# Fitting Helices to a Sheet: A Minibinder for a DUF4388 Protein

How does a helical protein grip a surface that is both greasy and polar? That was the problem posed by our target, a DUF4388 domain-containing protein from Chloroflexota. The site spread across several strands, their neighboring loops and a stretch of helix, mixing aromatic rings with serines, histidines and charged groups. A binder had to cover the nonpolar patches while compensating the polar groups for the water they would lose.

The target sequence, possibly one domain of the full protein, was: MSDSPHNDPQVERLKTLMGRLQNGHLRITGLFPEERLYKSLAVFGDDAGAMFMLIGEHDGAYAIFEASQYNEWSFHSGHSSLEGALNEMRDFRLKRIS

The starting minibinder, 88 residues long, was: LAREVERMIAAMRRDFDESAEEALRLADRLIARIDAAPDPAARRRLVRQLRRVKEVFGEAWFYSPDSPPGEEPPRVREGRIRLWRALR

In silico complex, binder last:
């Protein structure tokens, strides 16, 4: 059938985004001076492969990060429970991809 | 305009509840300027500033010492989604 999937830009973008993790964790220096280390729990995407979001856990809280135009994980929202973060993913019609 | 964005970021860090409406008004001004930008370089600079406001808006609320436990207020969620949509 098709034999030319080698340069799918969405696949290459996802590889770059996943490459930013270290041992399954995302290192964030955000608004506050202390660095936060979020354990990556799941990555979600839309059908087009244009949008990626990651759920990370730090100190019992759950943050959603969105893939930015610079191929970096950008803070999107915080949730006090995993269920809340998963509900946000469903509201955005995203499907788990890892 | 960059200085104004940095002042707003500092304000949100200090007191999100007092700053949130002003931050969204600044974002509306950024959106209008992005729509009116005369060249791609000006547009890229403005988009970068809007993304920075969006990132801080979400983070500042969640990590605010005054955040209510467990549930994001609908007004904060509406602002967060509006900023996210503007950057799509």
């Amino acid at each position: 059938m098709s034999d030319s999937p080698h340069n799918d830009p969405q696949v290459e973008r996802l590889k770059t985004l996943m490459g930013r993790l270290q041992n399954g964790h995302l290192r964030i220096t955000g608004l506050f001076p202390e660095e936060r280390l979020y354990k990556s729990l799941a990555v979600f995407g839309d059908d087009a492969g244009a949008m990626f979001m990651l759920i990370g856990e730090h100190d019992g809280a759950y943050a959603i990060f969105e893939a930015s135009q610079y191929n970096e994980w950008s803070f999107h929202s915080g949730h006090s429970s995993l269920e809340g973060a998963l509900n946000e993913m469903r509201d955005f019609r995203l499907k788990r991809i890892s | 305009l960059a200085r104004e964005v940095e002042r707003m970021i500092a304000a949100m860090r200090r007191d999100f509840d007092e700053s949130a409406e002003e931050a969204l008004r600044l974002a509306d001004r950024l959106i209008a300027r992005i729509d009116a930008a005369p060249d791609p370089a000006a547009r890229r600079r403005l988009v970068r500033q809007l993304r920075r406001v969006k990132e801080v808006f979400g983070e500042a609320w969640f990590y605010s010492p005054d955040s209510p436990p467990g549930e994001e207020p609908p007004r904060v969620r509406e602002g967060r989604i509006r900023l996210w949509r503007a950057l799509r």

All structures here were predicted, and all changes in binding were computed from them rather than measured. At each step, a script made one or more substitutions in the running best, and the result was compared with that design.

## Helices 3 and 4 and the loop between them

We began with F62I, in binder helix 3, which was predicted to bind worse than the start. The phenylalanine had rested against the target's Ala61, Gly78 and His79, whereas isoleucine only grazed target Phe75 and Gly78. Small residues on a strand leave room for a flat ring to lie close, and a shorter, branched side chain probably could not cover that surface.

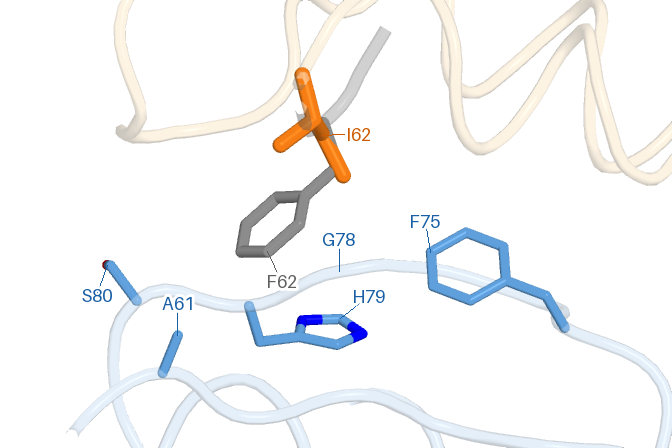
F62I is shown with the old side chain in gray, the new one in orange, and target Ala61, Phe75, Gly78, His79 and Ser80 in blue. Here and below, any dashes link polar atoms that lie close in one sampled model; some don't hold up in repeat predictions, and the text doesn't count them.

The next step combined K54G with F62I, both in helix 3, and underperformed badly in silico. Binder Lys54 had formed a salt bridge with target Glu66 and a hydrogen bond to the backbone of target Phe75. With both the lysine and the ring gone, the binder could not be placed reliably. Since F62I alone had cost less, K54G seemed to add harm, through lost contacts or a looser helix.

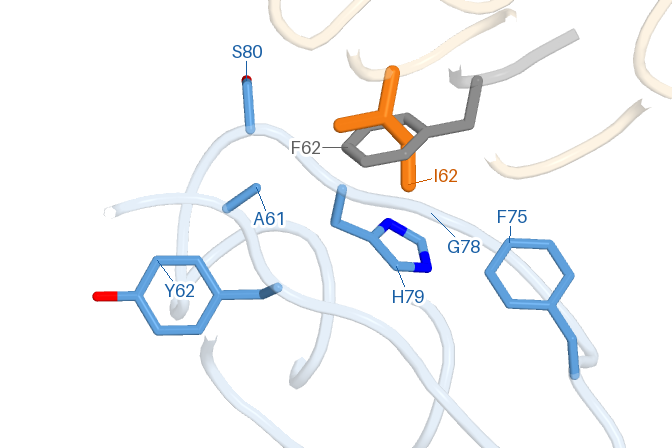
The F62I substitution of this pair appears near target Ala61, Tyr62, Phe75, Gly78, His79 and Ser80.

In helix 4, R80L was predicted to be severely damaging. The arginine had hydrogen-bonded to target His76, lain against Ser77 and paired with Glu88. Leucine offers neither charge nor a side-chain hydrogen bond, which may explain the result, although there was no trustworthy model of the complex to inspect.

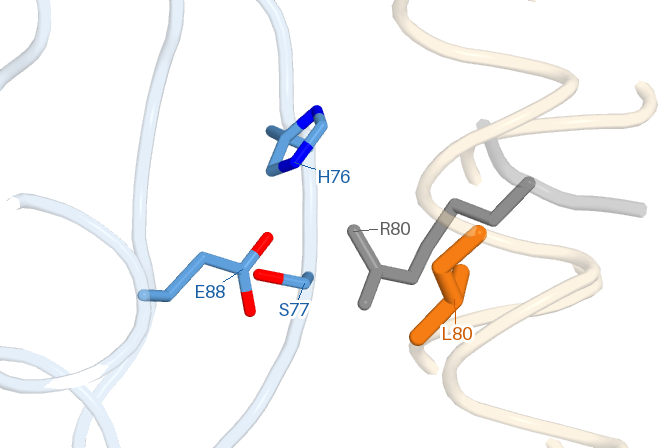
R80L is drawn with target His76, Ser77 and Glu88.

G70I, in the binder's connecting loop, was computed to be unfavorable. The glycine backbone had hydrogen-bonded to target Ser80, a residue that isoleucine merely brushed. Glycine can adopt backbone angles that branched residues resist, so the loop may have needed that freedom.

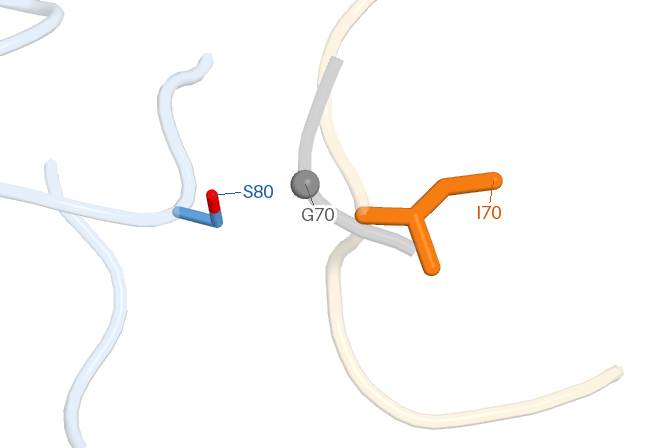
G70I is shown beside target Ser80.

Back in helix 3, E55N was predicted to bind worse. Glutamate had both hydrogen-bonded to target Ser74 and nestled against it. Asparagine kept only the hydrogen bond, and binder Arg48 also lost its packing against target Tyr70. Apparently, preserving the hydrogen bond was not enough.

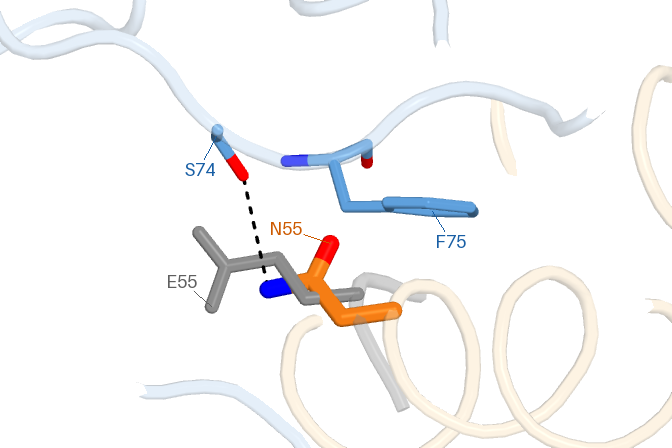
E55N appears with target Ser74 and Phe75.

Making E55R and G58A together, in the same helix, left predicted binding about the same. Arginine gave up target Ser74 and scarcely reached Leu31, while the new alanine settled against target Phe75, which glycine had only skimmed. Elsewhere, packing on target Tyr70 and Ser68 disappeared, as did binder Lys54's salt bridge. Gains and losses may have cancelled, but neither substitution was tested alone, and the pair was not kept.

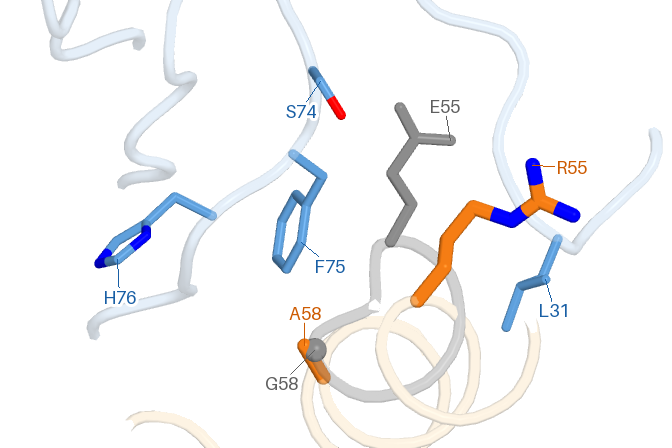
E55R and G58A are drawn among target Leu31, Ser74, Phe75 and His76.

W84R, in helix 4, underperformed in silico. Tryptophan had covered the target's Met51, His76 and Phe92 while hydrogen-bonding to Glu66. Arginine still reached Met51 and Phe92 and formed a salt bridge with Glu66, but it lost His76, and binder Lys54 lost its own bridge to Glu66. A flexible, charged chain was probably a poor replacement for a broad ring. The starting design remained the running best.

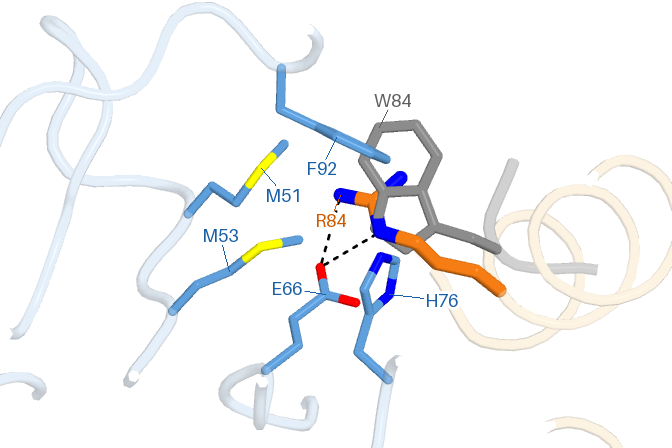
W84R is shown with target Met51, Met53, Glu66, His76 and Phe92.

## Helix 1 and the target's Leu31 loop

The substitution I9M, in helix 1, was predicted to bind better and became the running best. Isoleucine had made only glancing contact with target Leu31, and methionine had no consistent partner on the target. Elsewhere, binder Tyr63 gained a hydrogen bond to target Arg36. The effect may have been indirect, since the local contacts did not explain it.

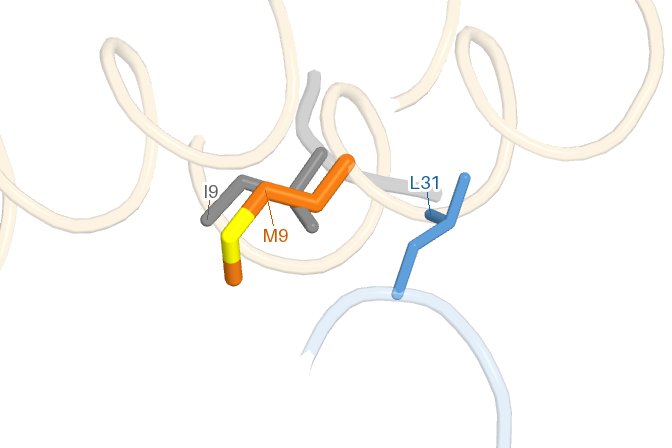
I9M appears alongside target Leu31.

## The patch around target Met51 and Phe92

With Met9 carried forward in the binder, W84T was computed to be strongly unfavorable. The tryptophan had lain across target Met51, Glu66, His76 and Phe92, whereas threonine made only faint contact with Glu66 and His76 and lacked the hydrogen bond. It was probably too short to span the patch.

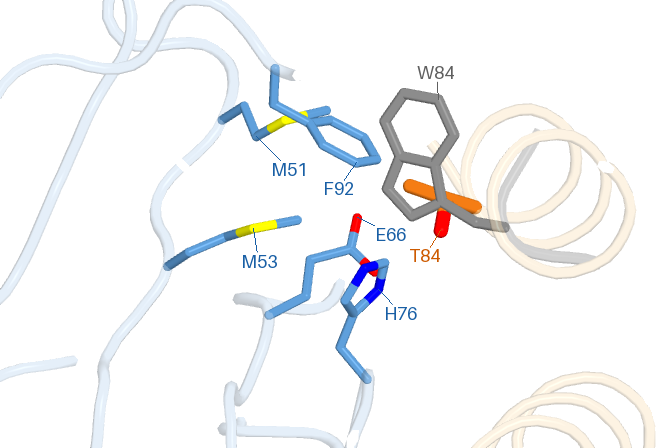
W84T is drawn with target Met51, Met53, Glu66, His76 and Phe92.

W84R then came up again, now in the I9M background, and was predicted to bind far worse. Arginine once more paired with target Glu66 and lost His76, while binder Arg51 and Lys54 both lost their salt bridges to that glutamate. A new ion pair can come at the expense of existing ones. Taken with threonine, this suggested that the patch preferred the shape of an indole ring, and that length alone would not do.

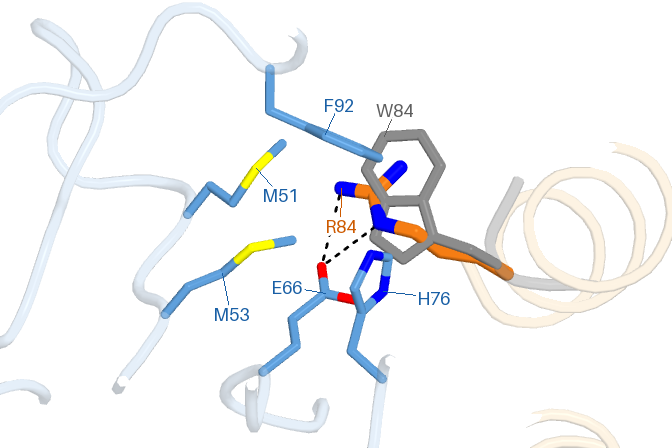
W84R is seen here beside target Met51, Met53, Glu66, His76 and Phe92.

## Along helix 3

V47W underperformed the running best in silico. Valine had just reached target Gln69 and Tyr70, while tryptophan pressed against both and against Ser68. Those added contacts did not explain the decline, though fitting a bulky ring beside polar residues may have carried a cost.

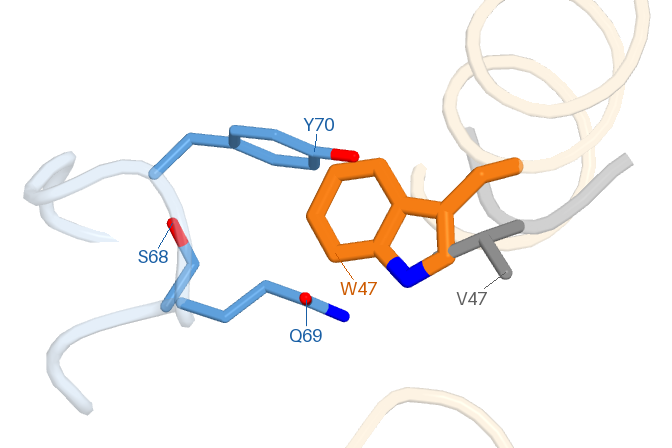
V47W appears with target Ser68, Gln69 and Tyr70.

Farther along, A60I was predicted to be damaging. Isoleucine turned alanine's slight contact with target Leu31 into real packing, but binder Tyr63 lost its hydrogen bond to target Arg36. Perhaps the extra bulk disturbed the fit around this loop.

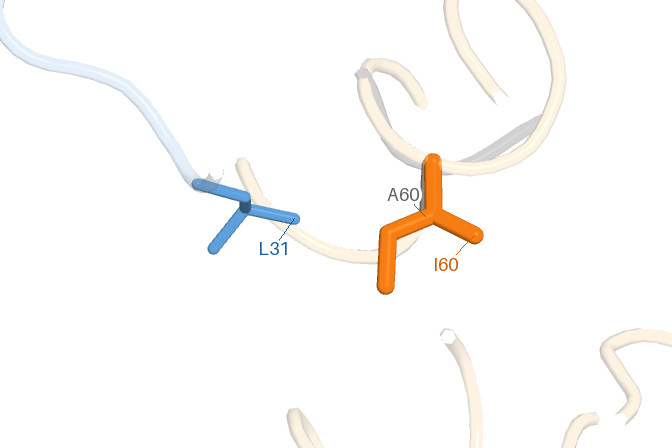
A60I is shown next to target Leu31.

The step to F62W was computed to be highly unfavorable. The larger ring kept target Gly78 and His79 and reached Ser80, but left Ala61. Binder Arg51 also lost its hold on target Ser74. Both isoleucine and tryptophan had now given up the Ala61 contact and fared worse, suggesting a spot closely matched to phenylalanine.

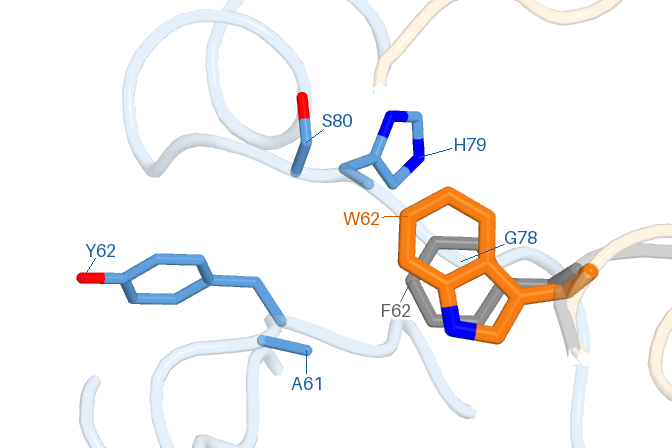
F62W is drawn among target Ala61, Tyr62, Gly78, His79 and Ser80.

V56G outperformed the running best in silico and was carried forward with I9M. By this stage the valine only brushed target Leu31, and glycine did the same. Around it, however, binder Met9 came to rest on Leu31, and binder Arg13 and Glu59 on target Phe32. Removing the side chain may have let the target loop settle closer. That apparently outweighed glycine's usual cost in a helix, along with the loss of binder Tyr63's hydrogen bond to target Arg36 and binder Arg51's packing against target Ser74.

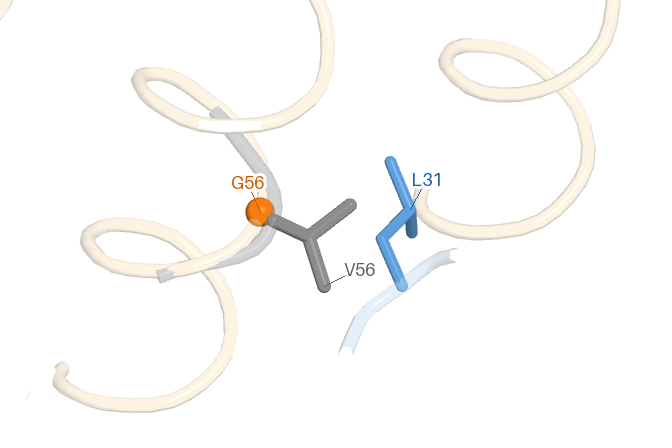
V56G appears beside target Leu31.

## The charged residues around the interface

The next step paired R51Q in helix 3 with R77Y in helix 4 and was predicted to be advantageous, so both joined the running best. Binder Arg51 had formed a salt bridge with target Glu66, leaned on Ser68 and hydrogen-bonded to Gln69 and Ser74. Binder Arg77 had paired with target Glu88 and Asp91. Their replacements hardly touched the target. Meanwhile, binder Arg44 gained packing against target Tyr70, and binder Ile81 lost it against target Phe92.

Why would giving up salt bridges help? The contacts offered no clear answer. Exposed ion pairs often contribute little once the cost of shedding water is paid, which could have made these expendable, but neither substitution could be credited separately.

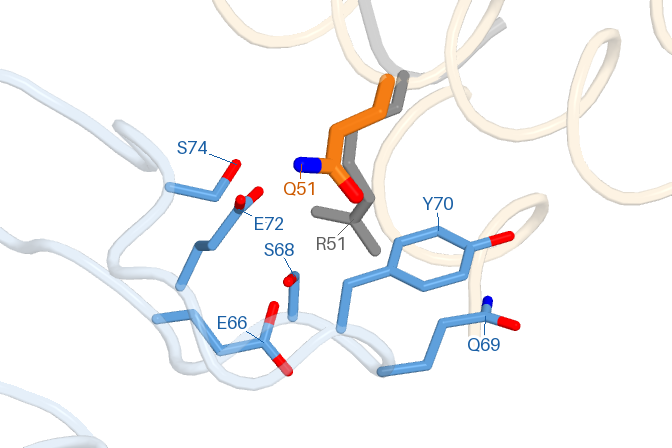
R51Q is shown with target Glu66, Ser68, Gln69, Tyr70, Glu72 and Ser74.

M9Q in helix 1, together with R48L in helix 3, was predicted to bind worse. Glutamine preserved the packing against target Leu31, and leucine that against target Tyr70, but the arginine's salt bridge to target Glu72 was gone. A new backbone hydrogen bond from binder Leu87 to target Gln69 did not rescue the design. The lost charge was a plausible cause, although M9Q could also have contributed.

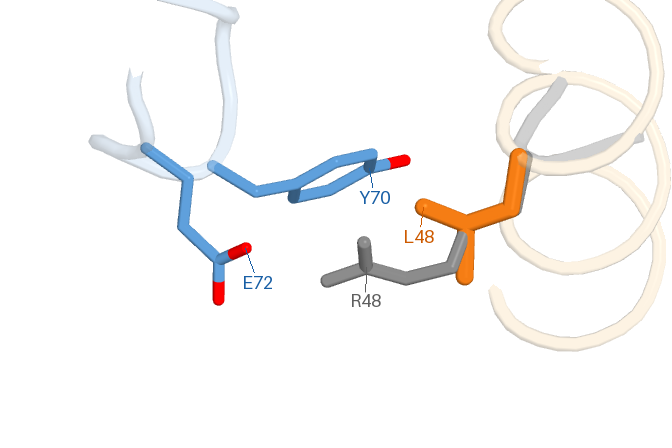
R48L is drawn beside target Tyr70 and Glu72.

## The strand at target Ser74

E55Y, in helix 3, was computed to be very unfavorable. Where glutamate had fitted against target Ser74 and hydrogen-bonded to it, tyrosine yielded no dependable bound arrangement. The rigid ring may have been hard to accommodate.

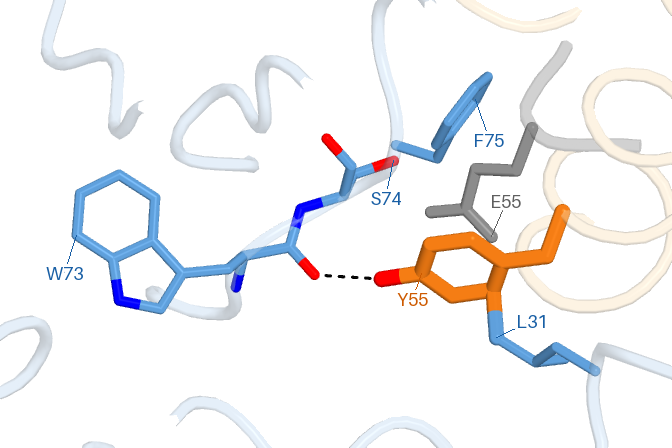
E55Y appears among target Leu31, Trp73, Ser74 and Phe75.

At the same position, E55D was predicted to be tolerated, with essentially no change in binding. Aspartate retained the interactions with target Ser74, and also lay against target Phe75 and hydrogen-bonded to its backbone. Binder Arg80 gained a hydrogen bond to the backbone of target His76, and binder Arg88 a salt bridge to target Glu66. Either acid seemed to serve, and the running best kept its glutamate.

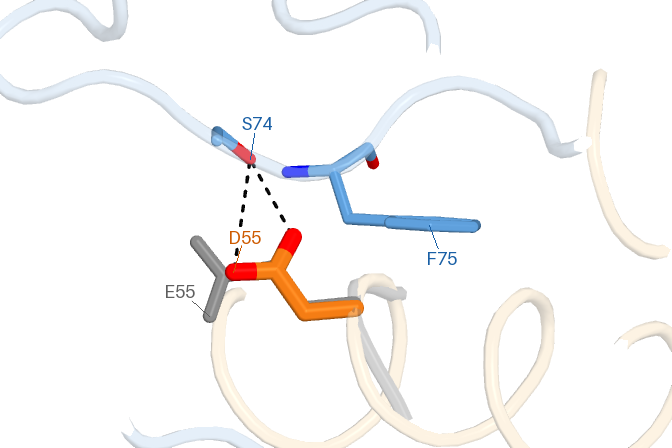
E55D is shown with target Ser74 and Phe75.

## The interface as a whole

The overall best design carried I9M, R51Q, V56G and R77Y. It was predicted to bind far better than the start, and its interface was modelled with confidence.

Its sequence was: LAREVERMMAAMRRDFDESAEEALRLADRLIARIDAAPDPAARRRLVRQLQRVKEGFGEAWFYSPDSPPGEEPPRVYEGRIRLWRALR

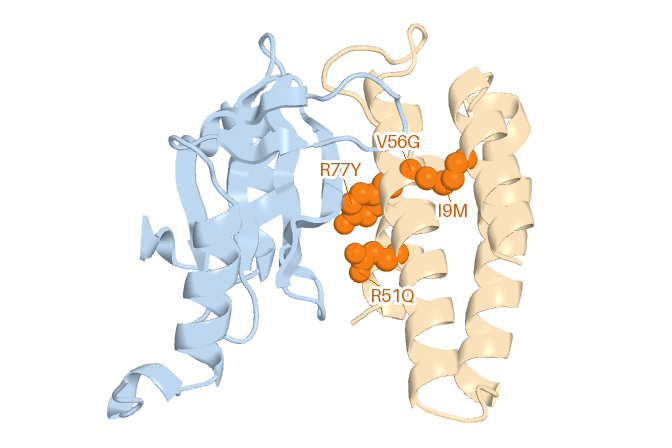
The whole final complex shows the target in pale blue and the binder in pale orange, with side chains that differ from the start as orange spheres.

So what did this target want? The predictions favored well-fitted aromatic rings: phenylalanine at binder position 62, over target Ala61, Phe75, Gly78 and His79, and tryptophan at 84, over target Met51, Glu66, His76 and Phe92. Beside them, they favored arginine at binder position 80 for target His76 and Glu88, and an acid at 55 for target Ser74. Paired substitutions gave less direct support for keeping binder Lys54 and Arg48. Binder Arg13, Glu59 and Tyr63 held the region around target Leu31, Phe32 and Arg36, though they were never varied.

The predicted gains came from around that core: methionine at binder position 9, glycine at 56, and glutamine at 51 together with tyrosine at 77. The predictions argued against resizing or removing the rings at 62 and 84, putting leucine at 80, putting asparagine or tyrosine at 55, and replacing the loop glycine at 70 with a branched residue. They also disfavored extra bulk at 47 and 60, even though it touched more of the target.